# Side-chain swaps in a minibinder against a Pseudonocardiaceae protein

The target is the mycothiol-dependent maleylpyruvate isomerase metal-binding domain-containing protein from Pseudonocardiaceae, or possibly one domain of it.

Target: MTRGQPPADWTELLSWWDEQLQGMLGELADPAAPAWLPWTRYEQTTRSWARRQAHETAIHRLDAEHALAGSADASAVPSLVFDPEFAADGVDELLAWMLPTRAKWDQFALSGSVLVHAADAGRMWRVVLHPGQPGTIEPVTAAFEADVTVAGTADAVYRRVWGRPSPASVTGDVRLLEPLAAP

Starting binder: MKSLKELMDEYGIDYEKVKKMTPEERREYRKELIKKGPPPPFNSKSILILIFLYGDEVQEKLWSLIR

Predicted starting complex, target first:
């Protein structure tokens, strides 16, 4: 078993990185190929891996931009904007695909309702928290009065639900968002 | 200890210019960086620089496979 080390030379590092990227894209070319993910709700395919990696990359881009800006302020990275469709998919990935099968629901004793609203994408999710049990998480088409609401552009809501600085509006009982924290 | 921005400046990576680049502009910029001499030492900051330089292309290519 051989694991490559990244080269120390910048030219070699960039060439190595390009090679890794092309290799990854080749492995993902067949979206139906088998691939394992730790969240069992996902279809266990390279398509699911590509979705996971797209959002992993996006959130790491945000982290890198904040590091380069030297600031955790939500306004510190104005040149990075996530497309509404992409950002809403990232919200959906967390809420509807990743969180429902997490093993630790029994560690949360909170009850209440959460509205998540990605306004410019026209997408909303309802979460109902049940103490010690998996929350009920579903897309909805109409707003409702919730114990806590996370709202804004899809980009803002995406950053917020993934635990990053965000201009999203959070109103109500913010403690109810703790069971929904991204890993 | 040097900040990530200071390291980028030291190695000739123009932080203010790169932060305003489109993905296509960053791709062309990376080709120019390859022509330069010795790079920064490999470390966790080199990885952040790679994410900063490549991440928009990686994200877009992955998203295009599934949308």
């Amino acid at each position: 078993m051989t694991r490559g080390q990244p080269p120390a030379d910048w030219t070699e590092l960039l060439s190595w990185w390009d090679e890794q990227l092309q290799g990854m894209l080749g492995e993902l070319a067949d979206p139906a190929a088998p691939a394992w993910l730790p969240w069992t709700r996902y279809e266990q395919t390279t398509r699911s891996w590509a979705r996971r990696q797209a959002h992993e990359t996006a959130i790491h881009r945000l982290d890198a931009e904040h590091a380069l800006a030297g600031s955790a302020d939500a306004s510190a990275v104005p040149s990075l904007v996530f497309d509404p469709e992409f950002a809403a998919d990232g919200v959906d990935e967390l809420l509807a695909w990743m969180l429902p099968t997490r093993a630790k629901w029994d560690q949360f004793a909170l009850s209440g309702s959460v509205l998540v609203h990605a306004a410019d994408a026209g997408r909303m999710w309802r979460v109902v928290l049940h103490p010690g049990q998996p929350g009920t998480i579903e897309p909805v088409t109409a707003a409702f009065e919730a114990d806590v609401t996370v709202a804004g552009t899809a980009d803002a809501v995406y950053r917020r639900v993934w635990g990053r600085p965000s201009p999203a509006s959070v109103t109500g009982d913010v403690r109810l968002l703790e069971p929904l924290a991204a890993p | 200890m040097k900040s990530l921005k200071e390291l980028m400046d030291e190695y000739g990576i123009d932080y203010e210019k790169v932060k305003k680049m489109t993905p296509e502009e960053r791709r062309e910029y990376r080709k120019e960086l390859i022509k330069k001499g010795p790079p920064p030492p490999f470390n966790s900051k080199s990885i952040l620089i790679l994410i900063f330089l490549y991440g928009d292309e990686v994200q877009e290519k992955l998203w295009s496979l599934i949308r």

All structures and effects here come from comparing computed predictions, and none is measured.

## Step 1: Q to E at position 59

The E59 variant has lower predicted affinity than the start, which remains the working design. In binder helix 4, Q59 hydrogen-bonds to target R61 and lies against target A58, F82 and F86. Glutamate yields no reliable pose; perhaps burying its charge costs more than the nearby arginine repays.

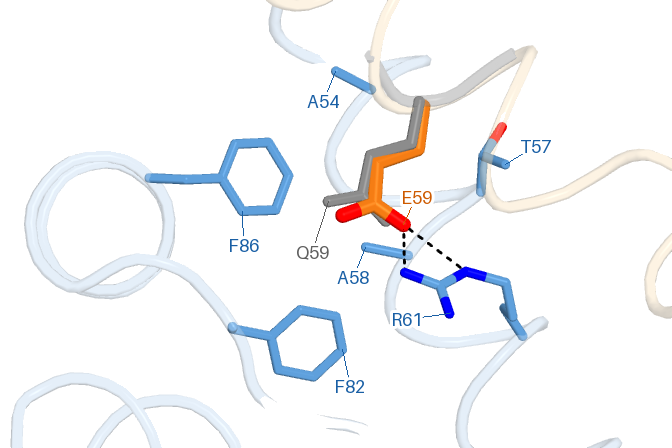
Q (gray) to E (orange) at position 59, with target residues including R61, F82 and F86 in blue. Here and below, any dashes link polar atoms that lie close in one sampled model; some don't hold up in repeat predictions, and the text doesn't count them.

## Step 2: I to E at position 13, R to L at position 30

With these swaps included, the binder is expected to fall far below the working design. Binder loop residue I13 rests on target W10, while R30 in helix 3 only grazes target L14. The variant cannot be placed confidently. Charge beside the tryptophan is a plausible cause, but neither swap is tested alone.

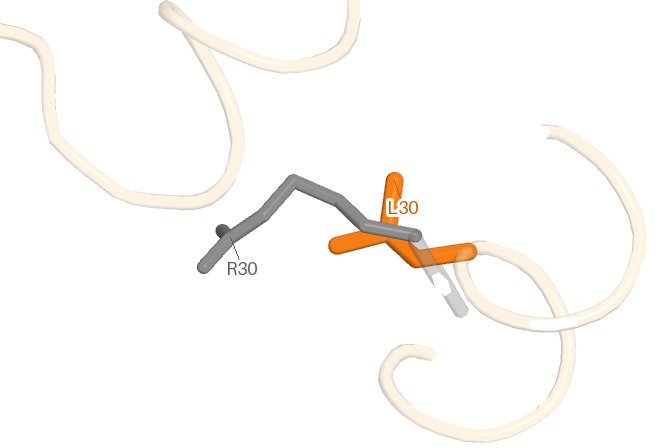
R to L at position 30, overlaid on the earlier pose, with no target residue close enough to draw.

## Step 3: I to A at position 34, Y to L at position 54

The predicted outcome is a more stable complex, and both swaps are kept. In binder helix 3, A34 retains the backbone hydrogen bond to target T11 but loses contact with target L14. In helix 4, leucine still covers target L14 and W17, without tyrosine's hydrogen bonds to target D18 and the L14 backbone. Those bonds seem dispensable, though losing contacts does not explain the gain.

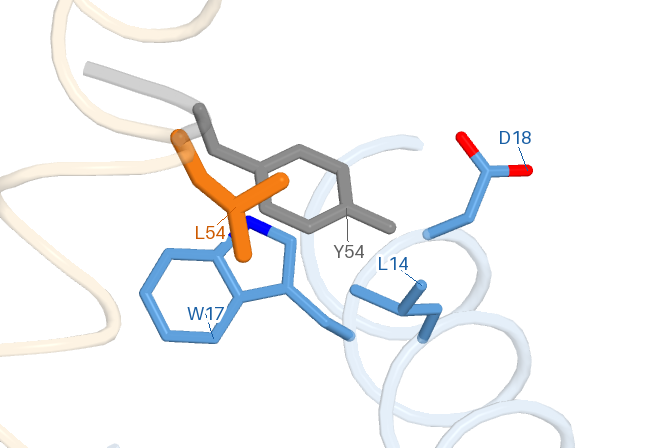
Y to L at position 54, beside target L14, W17 and D18.

## Step 4: K to H at position 20, R to H at position 26

Modelled affinity is lower than the working design's. Position 20, in binder helix 2, has no lasting target contact either way. In helix 3, histidine removes R26's salt bridge to target E65, which may outweigh new contacts elsewhere.

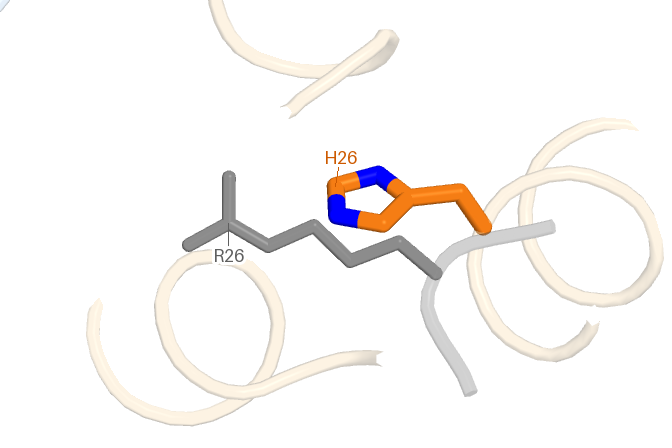
R to H at position 26, overlaid on the new pose, with no target residue within drawing range.

## Step 5: L to F at position 4, L to Y at position 54

With this pair, predicted binding tracks the working design closely, and neither swap is kept. Phenylalanine in binder helix 1 meets target A67 and L68, as leucine does. The restored tyrosine covers target L14 and W17 without its earlier hydrogen bonds, which cautions against crediting step 3 to leucine alone.

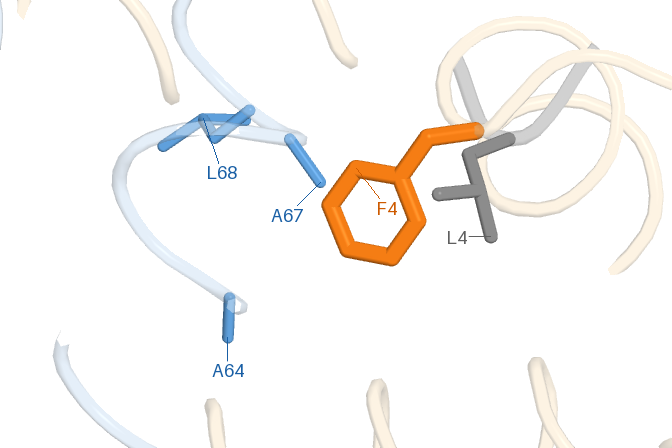
L to F at position 4, near target A64, A67 and L68.

## Step 6: G to I at position 37, I to Y at position 51

These swaps destabilize the modelled complex and are dropped. I37, in the binder loop, gains contact with target W10. In helix 4, I51 fits against target H60, R61 and A64, whereas tyrosine meets target W17, T57 and H60. The ring may be too large for the original niche, though either swap could be responsible.

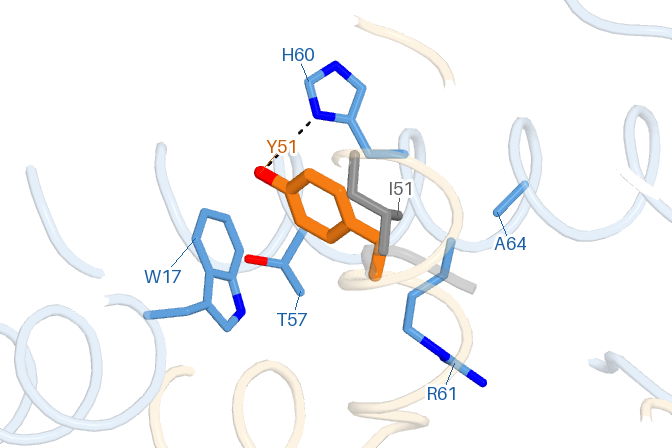
I to Y at position 51, among target W17, T57, H60, R61 and A64.

## Step 7: I to V at position 13, L to E at position 54

Predicted affinity is far lower than the working design's, and no dependable pose emerges. Valine shortens the side chain facing target W10, while glutamate puts charge where leucine covers target L14 and W17. That greasy patch, bordered by the target's acidic D18, probably suits an acid poorly, but the effects are not separated.

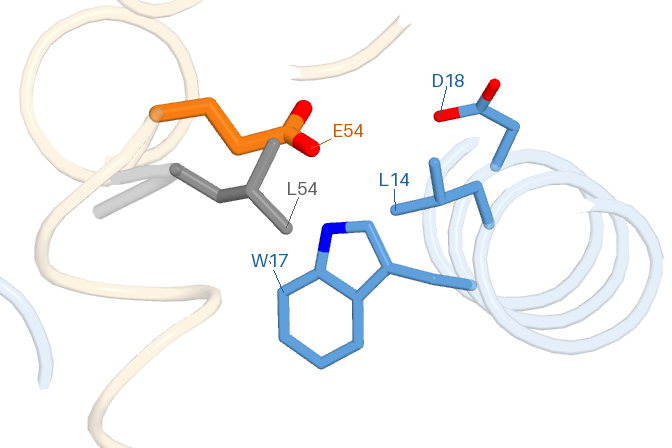
L to E at position 54, with target L14, W17 and D18.

## Step 8: G to V at position 37

As long as V37 is included, the binder is expected to underperform the working design. Glycine brushes target W10; valine holds no steady contact, and binder L50 loses touch with target L13. The loop may need glycine's backbone freedom, which would also fit step 6.

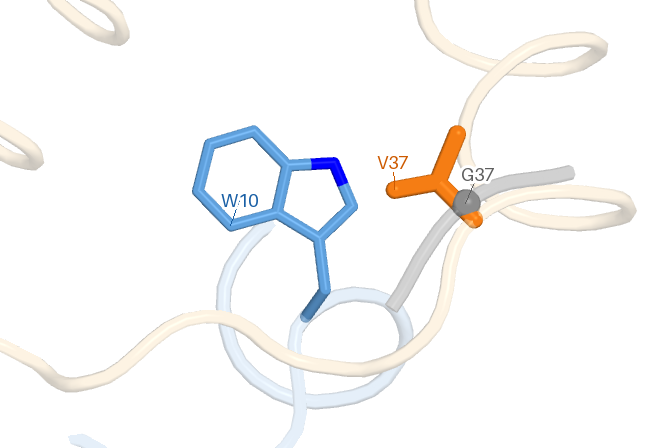
G to V at position 37, near target W10.

## Step 9: F to L at position 52

This swap stabilizes the predicted complex and joins the working design. In binder helix 4, leucine keeps phenylalanine's contacts with target E65 and L68 and adds target A64. Binder R30 also gains a salt bridge to target D18. The smaller side chain may seat the helix more snugly.

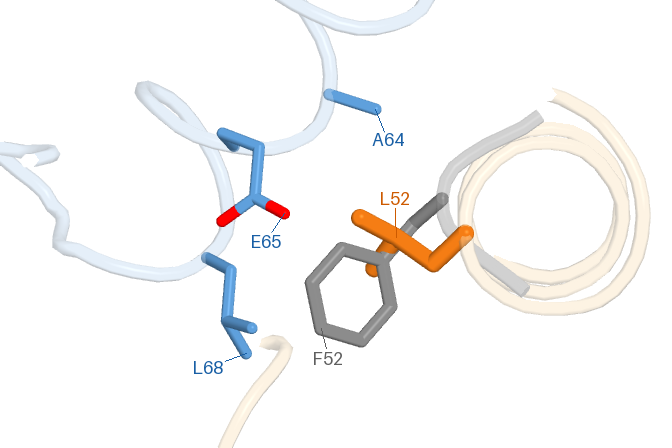
F to L at position 52, against target A64, E65 and L68.

## Step 10: Q to Y at position 59

The Y59 variant has far lower computed affinity than the working design. Tyrosine reaches more of the target, including A54 and F82, but forfeits the hydrogen bond to target R61. Binder Y15 also loses its bond to target E65. Broader packing apparently cannot replace a well-fitted polar group.

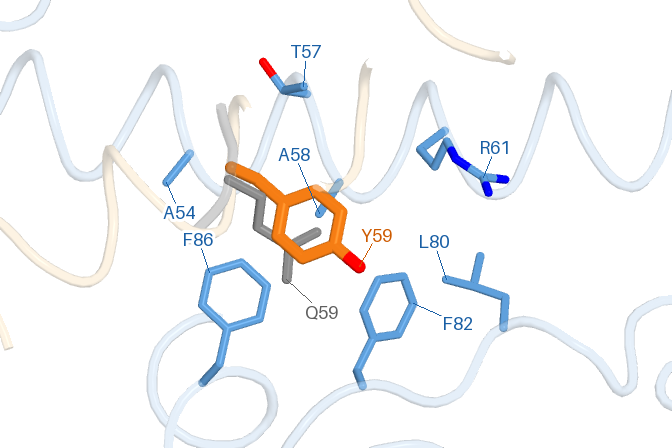
Q to Y at position 59, among target A54, R61, F82 and F86.

## Step 11: P to W at position 38, I to N at position 51

The expected outcome is a less stable complex, so both swaps are discarded. W38 in the binder loop leans on target W10, which proline hardly reaches. N51 keeps target H60 but loses target R61 and A64. Alongside step 6, this suggests that isoleucine's nonpolar shape matters, although both tests include a second swap.

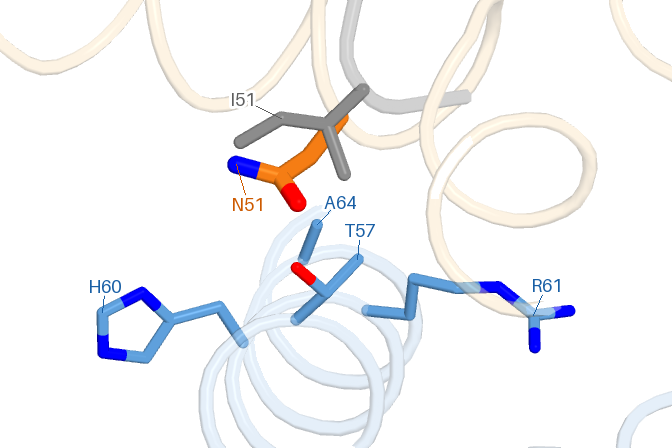
I to N at position 51, beside target T57, H60, R61 and A64.

## Step 12: P to S at position 40, Q to F at position 59

With both included, predicted binding trails the working design. Serine loses the binder loop's contact with target D9. Phenylalanine, like tyrosine, packs widely without hydrogen-bonding to target R61. Binder Y15 and D56 pick up polar contacts with that arginine, apparently without making up the difference.

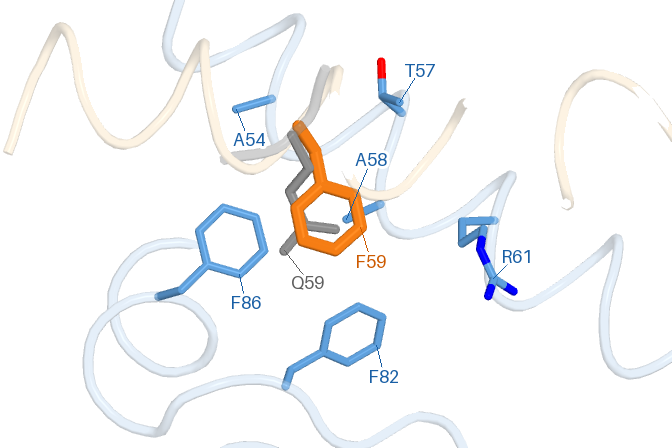
Q to F at position 59, among target T57, R61, F82 and F86.

## Step 13: L to I at position 54

The I54 variant has similar predicted affinity, and the working design keeps leucine. Both isomers lie against target W17, so nonpolar cover seems to matter more here than branching.

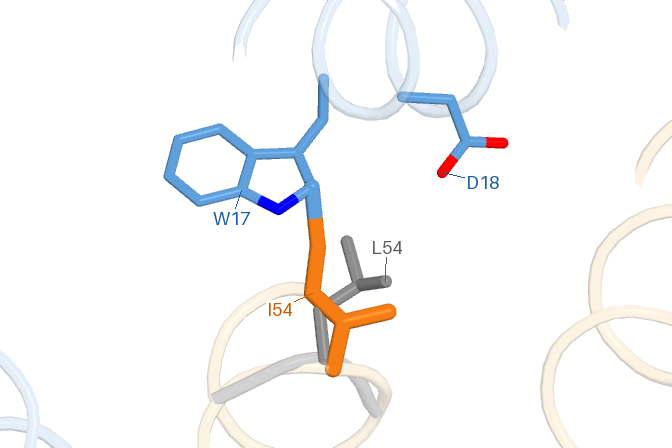
L to I at position 54, beside target W17 and D18.

## Step 14: Y to F at position 11

With F11, the binder is expected to match the working design closely, and tyrosine stays. Phenylalanine loses this helix 1 position's steady contact with target W10, suggesting that the contact contributes little.

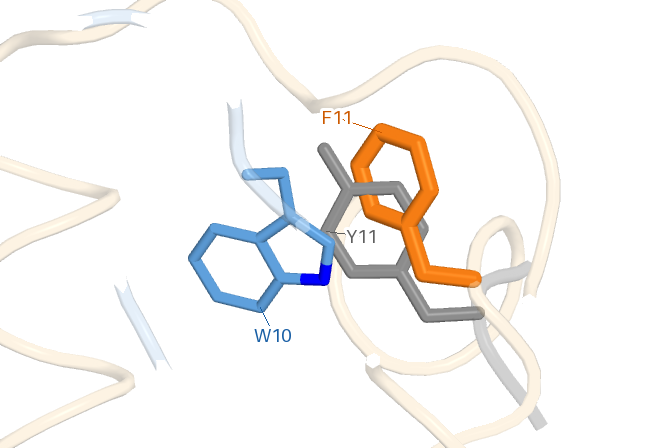
Y to F at position 11, near target W10.

## Step 15: P to E at position 38

This swap leaves the complex's predicted stability about unchanged and is not kept. Proline skims target W10, and glutamate skims target D9 and W10. Charge is probably tolerated because this loop position sits at the interface's edge.

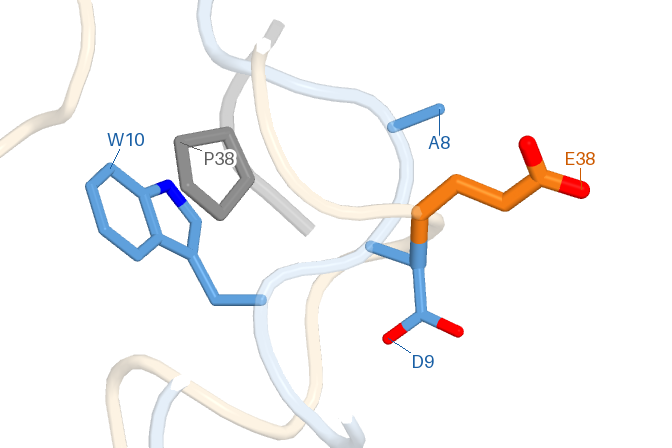
P to E at position 38, overlaid on the new pose, near target A8, D9 and W10.

## Step 16: L to F at position 4, E to Q at position 57

Computed affinity is lower than the working design's. F4 again meets target A67 and L68, and position 57 in helix 4 has no steady contact either way, so local contacts offer no explanation. Elsewhere, binder Y15 loses target E65 and binder R30 loses target D18, hinting at an indirect effect.

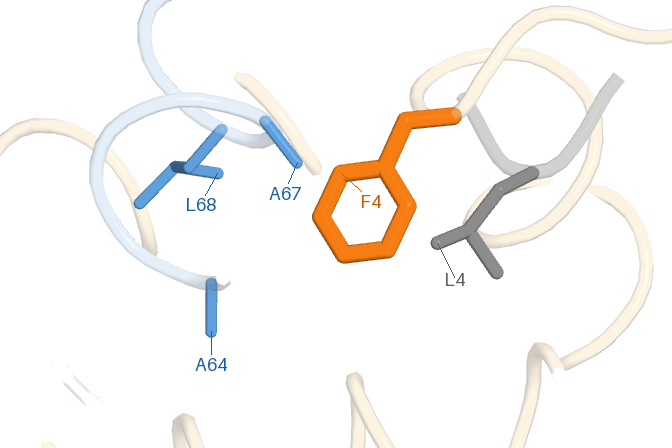
L to F at position 4, overlaid on the new pose, with target A64, A67 and L68.

## Step 17: P to M at position 40, D to E at position 56

With these swaps, the binder is predicted to outbind the working design, and both are kept. Binder P40 touches target D9, whereas methionine settles on target W10 and forms a backbone-to-backbone hydrogen bond with it, perhaps using the NH that proline lacks. In helix 4, the longer glutamate lies against the target's positive R61, which aspartate scarcely reaches. Binder I13 and L53 also gain contact with target W10. Either swap, or both, may drive the gain.

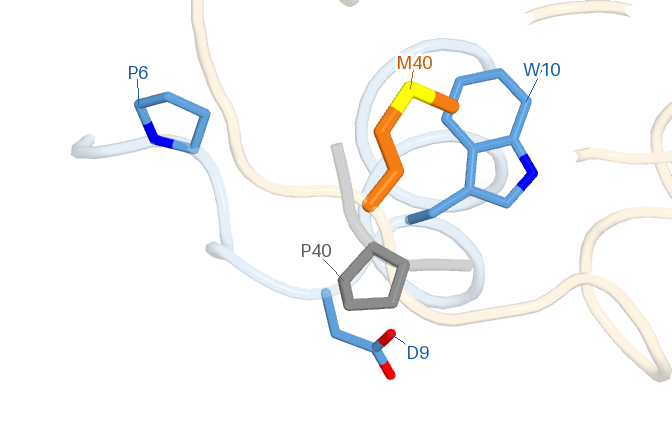
P to M at position 40, beside target P6, D9 and W10.

## The resulting design

The best design comes from step 17 and carries A34, M40, L52, L54 and E56. It is predicted to bind far better than the start, with a confidently modelled interface.

Final binder: MKSLKELMDEYGIDYEKVKKMTPEERREYRKELAKKGPPMPFNSKSILILILLLGEEVQEKLWSLIR

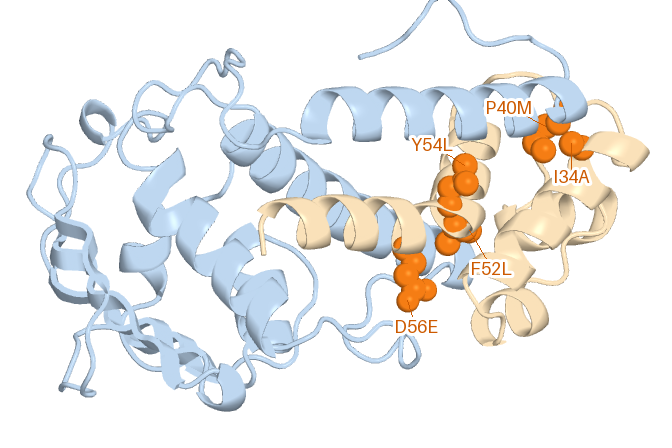
The final complex, with the target pale blue, the binder pale orange and changed side chains as orange spheres.

## What this target wants

The predictions favor a largely nonpolar face on binder helix 4: isoleucine at 51 against target H60, R61 and A64, leucine at 52 against target A64 and L68, and leucine or a comparable hydrophobe at 54 over target W17. Binder V58, L62, W63, L65 and I66 extend this face but are untested.

Around target R61, they favor glutamine at binder position 59 for its hydrogen bond. Glutamate at 56 is favored together with methionine at 40, which joins binder I13 around target W10.

They argue against acid or aromatic rings at 59 and branched residues replacing glycine at 37. Paired swaps also suggest avoiding acids at 13 and 54, tyrosine or asparagine at 51, and loss of arginine at 26. More contacts alone do not ensure better predicted binding.